The binder covers a stretch of β-sheet on an acyl-CoA thioesterase from Microbacterium. This surface offers exposed backbone along one strand, a patch of small hydrophobic side chains and several arginines.

The target sequence is: MRVHIPVQRRWGDQDALGHINNVSLLKILEEARLRAFWREGNADDSPVAVFDDDTVSTGGSFATLVARQEIEYLLPVPYARDPLDVQLWIGRLGGSTAEICYDVMSPASDADQVLYARSTVVVVLVDTTTGRPARLPQDIRAAWEPYVDDPITYRKR

The starting design is a 63-residue minibinder: GELTLTLAELEAFAAERGATPSNANDPKVDFIYEGKDEDGERFFILAWRDPDDPSLFLVNIVD

Modelled complex:
């Protein structure tokens, strides 16, 4: 299954050609990952929102680090007010790692959605007190398992 | 297991495993290498500079 996170585009994120610049798109992916995996404790929490801000954060007992980042820009992303449909799934679930896959789609309200970009970010769970990798707990793995699917295969151009 | 290596030993450790520098740049870690094991599964080598001895790194393999 895929998690759908609506992420608004910002007017100030446009480049000189009127498209969302590549750096801003990476921030949109980060926002989508945070909303997908971190709990707010309300009805809007995604089905994979198992991280707690008090325990998995820069100031908490655990943190995540990005071990690999890959993105393929397929089409320019225009500015519009309707949010992007950022779709996330887990391409591989390791002992301490999660390979998070993204399809950056045009808004979910579109009759014929467009794929703008696809990305993979590999995150590692680390224990902030030791600086060492930590294993993903079994309850987290169980919550994420329904959202495990095939990873993105990137083509060299 | 965790290892404690010099930079030269870390580079040799990664090379022996066919691991190359990752394209990620995370300020929480000093070096990241990536490779594939015998089964084609991706792994990472993570290295943090030892705060007590800047010539040494604390090194972990993760998958």
């Amino acid at each position: 299954m895929r998690v759908h996170i609506p992420v608004q585009r910002r007017w100030g994120d446009q480049d000189a050609l009127g498209h969302i610049n590549n750096v801003s798109l990476l921030k949109i992916l980060e926002e989508a990952r945070l909303r997908a995996f971190w709990r707010e404790g309300n009805a809007d929490d995604s089905p994979v929102a198992v991280f707690d801000d008090d325990t998995v954060s820069t100031g908490g007992s655990f943190a995540t680090l990005v071990a690999r980042q890959e993105i393929e820009y397929l089409l320019p992303v225009p500015y519009a007010r309707d949010p992007l449909d950022v779709q996330l799934w887990i391409g591989r679930l390791g002992g301490s790692t999660a390979e998070i896959c993204y399809d950056v789609m045009s808004p979910a309200s579109d009759a014929d959605q467009v794929l703008y970009a696809r990305s993979t970010v590999v995150v590692v769970l680390v224990d902030t007190t030791t600086g060492r990798p930590a294993r993903l707990p079994q309850d987290i793995r169980a919550a994420w398992e329904p959202y495990v699917d095939d990873p993105i295969t990137y083509r060299k151009r | 297991g965790e290892l404690t290596l010099t930079l030269a030993e870390l580079e040799a450790f990664a090379a022996e495993r066919g691991a190359t520098p990752s394209n990620a740049n995370d300020p929480k870690v000093d070096f990241i290498y990536e490779g594939k094991d015998e089964d084609g599964e991706r792994f990472f080598i993570l290295a943090w500079r030892d705060p007590d001895d800047p010539s040494l790194f604390l090194v972990n393999i993760v998958d």

Residues numbered up to 63 below are the binder's, and all higher numbers are the target's. Every structure and outcome is a computed prediction, with no experiment behind it.

## Step 1: The C-terminus

How does D63→N fare against the starting design? Its predicted binding is far worse. The binder's D63 hydrogen-bonds through its backbone to the target's G95, S96 and T97. Asparagine could do the same, so these contacts don't explain why the variant has no reliable pose.

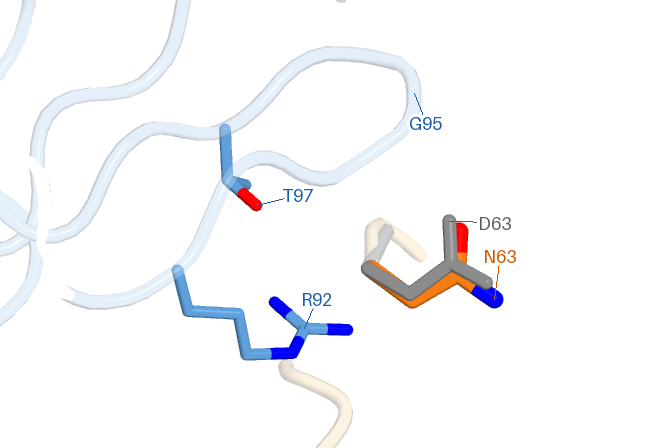
D63→N, with the old side chain gray, the new one orange and the target's R92, G95 and T97 blue. Each close-up shows one of several predicted models, with close polar atoms joined by dashes; the discussion ignores those that don't recur across predictions.

## Step 2: A loop aspartate

Does predicted binding go down after D26→L? Yes, steeply. D26 rests against the target's L65 and hydrogen-bonds to the backbone of V66. Leucine's side chain cannot make that bond, which may be why the binder finds no convincing placement.

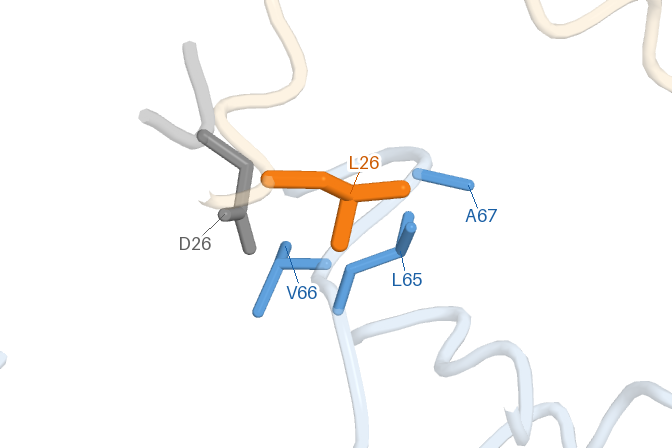
D26→L, overlaid on the earlier pose beside the target's L65, V66 and A67.

## Step 3: An aromatic ring

Is F44→L likely to reinforce the interaction? No, it likely undermines it. On the binder's third strand, F44 spans the target's A67, R68 and V122. The smaller leucine reaches only A67, suggesting that the ring's breadth matters.

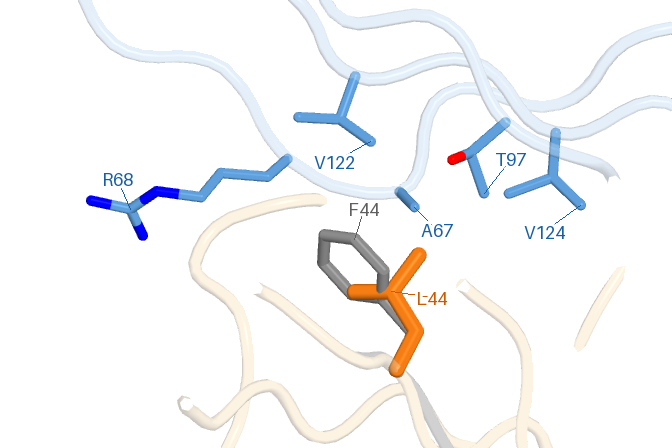
F44→L among the target's A67, R68 and V122.

## Step 4: Near the N-terminus

Does E2→Y outperform the best design so far? No, they are predicted to perform alike. Tyrosine still lies against the target's R132 but gives up glutamate's salt bridge, which seems dispensable. The starting design stays.

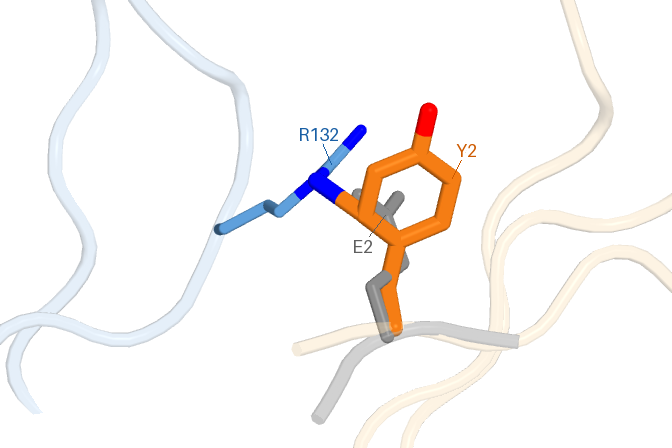
E2→Y next to the target's R132.

## Step 5: Two loop positions

How does S22→R/D63→T compare? It fares far worse in the prediction. S22 originally bonds to the target's A67 backbone, while D63 holds G95 through T97. The variant cannot be placed with confidence, and either edit could be responsible.

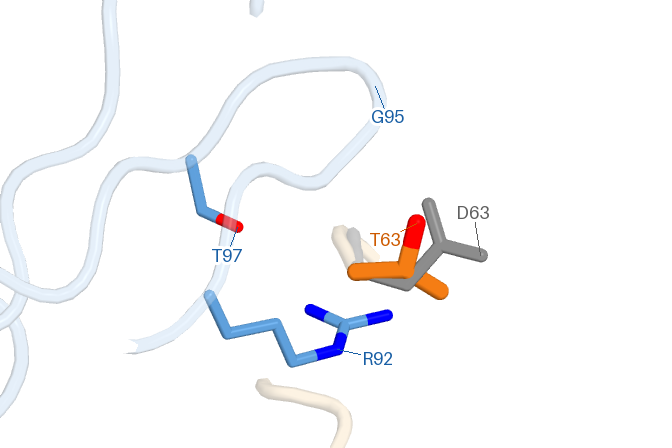
D63→T, overlaid on the earlier pose near the target's R92, G95 and T97.

## Step 6: Strand four and the tail

Does modelled binding drop with N60→W/D63→N? No, it rises, and both edits are carried forward. N60 touches only the target's P133, whereas W60 covers R132 too, and N63 keeps the tail's backbone bonds. Elsewhere, E2 stops packing against R132, and W48 leaves G131.

Since D63→N alone does badly, tryptophan makes the difference here, plausibly by laying its broad ring against proline and arginine. Whether N63 adds anything is untested.

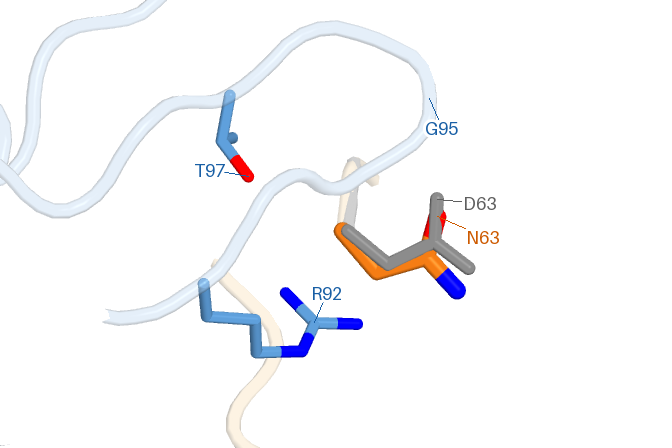
D63→N with the target's R92, G95 and T97.

## Step 7: Serine in the loop

Is D26→S likely to strengthen this new design's hold? No, it likely weakens it greatly, leaving no dependable pose. Serine is polar but shorter than aspartate and uncharged, so it may be unable to reproduce the contacts with the target's L65 and V66.

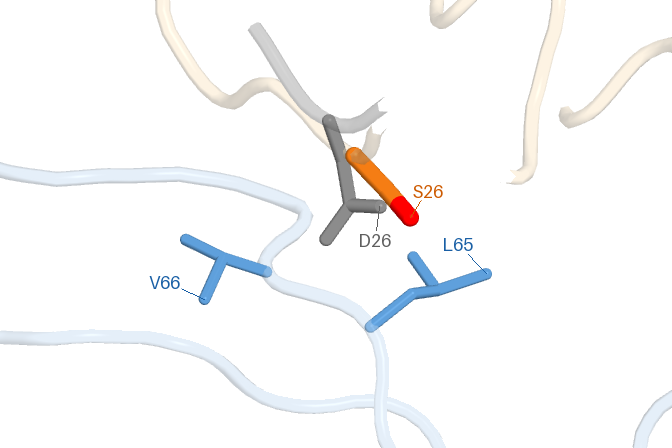
D26→S, overlaid on the earlier pose beside the target's L65 and V66.

## Step 8: Helix and loop

Does A15→R/D26→S beat the best design so far? No, it is predicted to fall far short. A15, in the binder's helix, has no lasting target contact, while D26 holds L65 and V66. The pose is again uncertain, which D26→S alone is enough to cause.

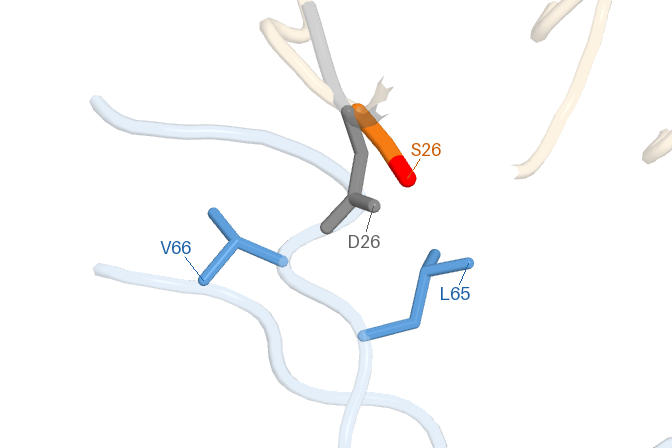
D26→S by the target's L65 and V66.

## Step 9: A loop alanine

How does A24→V fare? About equally in predicted binding, so alanine stays. Valine keeps alanine's contacts with the target's V66, A67 and R68 and adds Q69. Touching more of the target brings no clear benefit here.

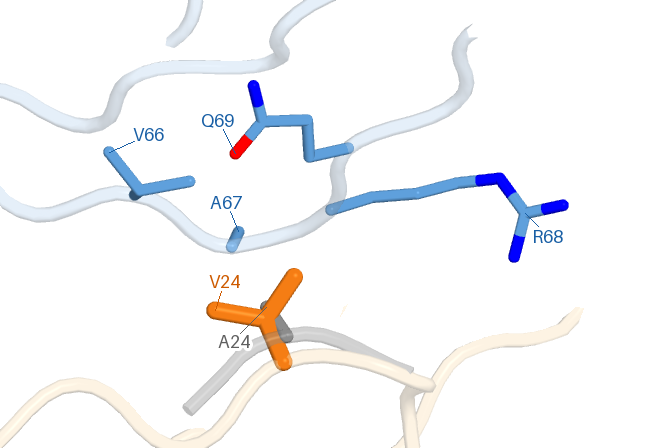
A24→V along the target's V66 through Q69.

## Step 10: Two leucines

Does computed binding fall after A24→L/V62→L? Yes, sharply, and no clear pose emerges. A24 sits against the target's V66 through R68, and V62, on strand four, against V124 and P133. Leucine might crowd either site, but the effects cannot be separated.

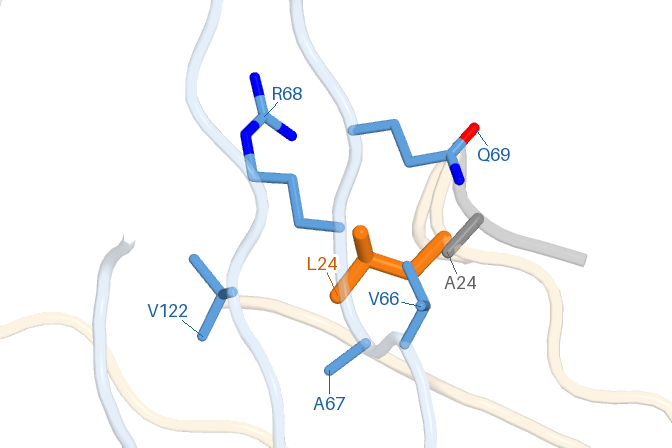
A24→L, overlaid on the earlier pose near the target's V66 through Q69 and V122.

## Step 11: An arginine on strand three

Is R42→L likely to reinforce the interaction? Yes, the prediction improves, and the edit is kept. R42 forms a salt bridge with the target's E99 but also presses against the positively charged R68. Leucine only grazes R68, R92, E99 and V122, so relief from repulsion is a plausible explanation. Elsewhere, W48 gains contact with R132, V62 reaches S96, and N63 adds a bond to T97's backbone.

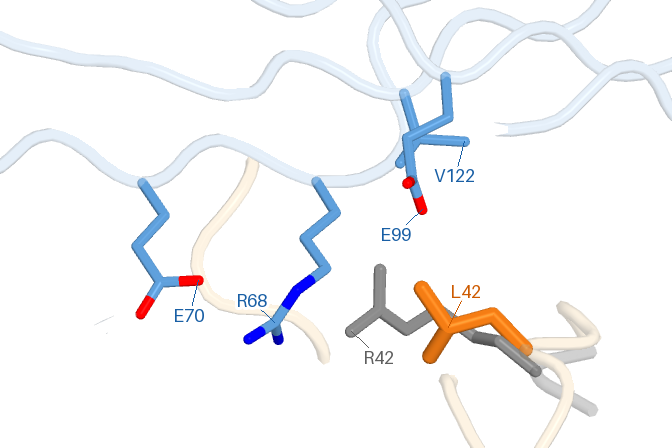
R42→L among the target's R68, E99 and V122.

## Step 12: Valine and tyrosine

Does A24→V/K28→Y outperform the updated design? No, it is predicted to underperform badly. V24 again adds Q69, but tyrosine loses lysine's bond to the target's T64 backbone and its contact with L65. D26's bond to V66 also goes, though E2 gains a salt bridge to R132. Because A24→V is neutral in step 9, suspicion falls on K28→Y.

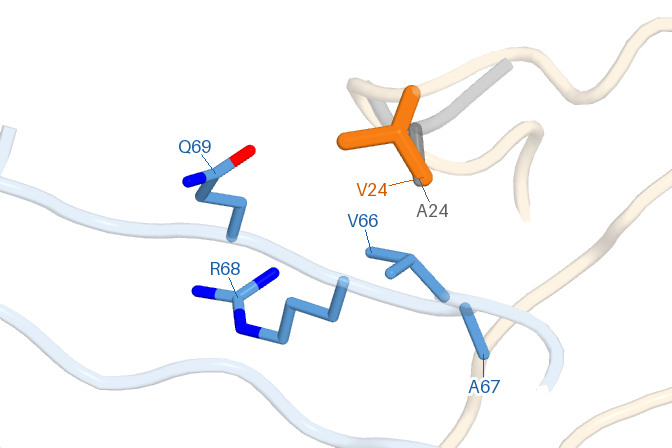
A24→V facing the target's V66 through Q69.

## Step 13: Valine and methionine

How does A24→V/F44→M compare with the best design so far? Far worse in the model, with no trustworthy pose. Both original residues touch the target's A67 and R68. Steps 3 and 9 point toward the lost ring as the cause, though F44→M is not tried alone.

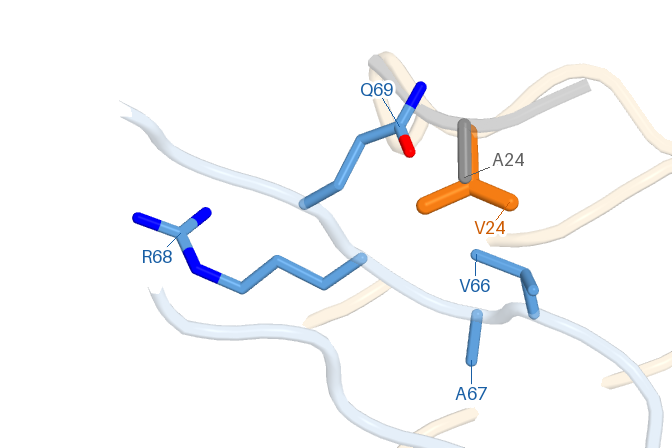
A24→V, overlaid on the earlier pose along the target's V66 through Q69.

## Step 14: A loop valine

Does predicted binding go down with V29→H? Yes, a long way. Valine nestles against the target's L65, which histidine merely brushes. D26 and K28 lose their bonds to the target's backbone and W48 leaves P133, although E2 gains a salt bridge to R132. The larger, more polar ring seems to unseat the loop.

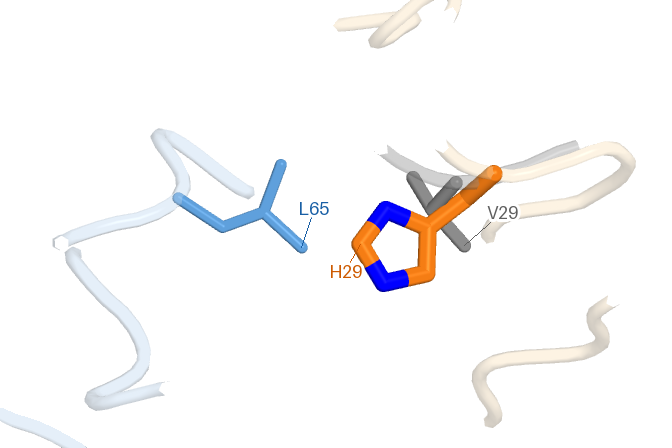
V29→H beside the target's L65.

## Step 15: An amide and an acid

Is N23→L/E41→D likely to tighten the interaction? No, it likely loosens it. On strand three, D41 preserves glutamate's packing and salt bridge with the target's R92. L23, however, loses asparagine's bond to the Q69 backbone, and neighbouring A24 slips off V66 and R68. That implicates the loop edit without isolating it.

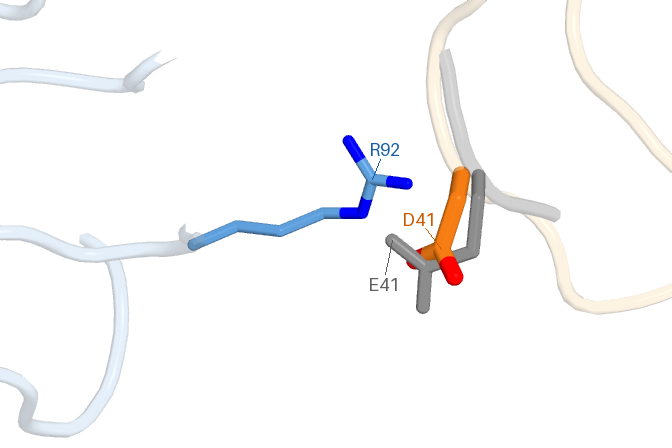
E41→D next to the target's R92.

## Step 16: Isoleucine and methionine

Does D26→I/V29→M outperform the best design so far? No, its expected binding is far poorer and its placement unresolved. Both original residues lean on the target's L65. Isoleucine cannot supply aspartate's bond to V66, consistent with the other losses at position 26, while methionine's share is unknown.

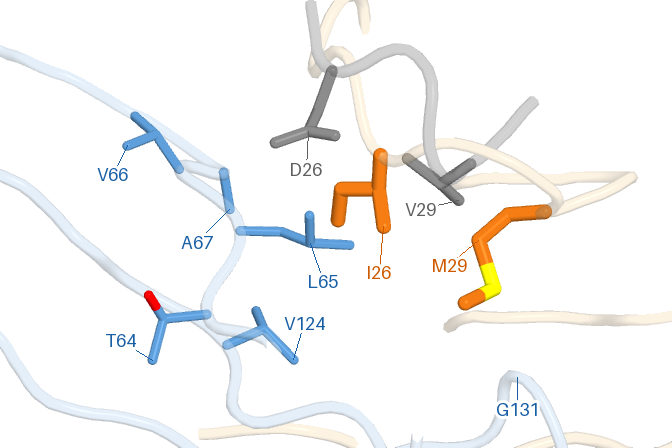
D26→I/V29→M near the target's T64, L65 and V66.

## What this target wants

The best design overall comes from step 11. It carries R42→L/N60→W/D63→N, has a confidently modelled interface and is predicted to bind far better than the start.

Its sequence is: GELTLTLAELEAFAAERGATPSNANDPKVDFIYEGKDEDGELFFILAWRDPDDPSLFLVWIVN

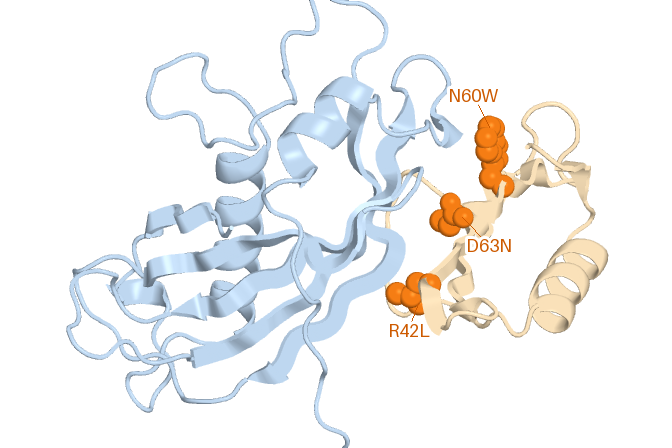
The final complex, with the target pale blue, the binder pale orange and the changed side chains as orange spheres.

The predictions favor a binder loop that hydrogen-bonds to the target's exposed backbone, with polar S22, N23, D26 and K28 meeting A67, Q69, V66 and T64, respectively. Beside them, they favor alanine or valine at 24 and a compact hydrophobic valine at 29. Every variant that replaces D26 does far worse.

On the binder's sheet, they favor broad aromatic rings: F44 over the target's A67, R68 and V122, and W48 and W60 against R132 and P133. Hydrophobic I32, L46 and V62 complete the packing, while the tail's backbone binds G95 through T97.

Near the target's R68 and R92, the favored design keeps acidic E34 and E41 and an uncharged residue at 42. The changes to avoid appear to be placing positive charge beside R68, removing the ring at 44 and trading the loop's hydrogen bonds for hydrophobic bulk.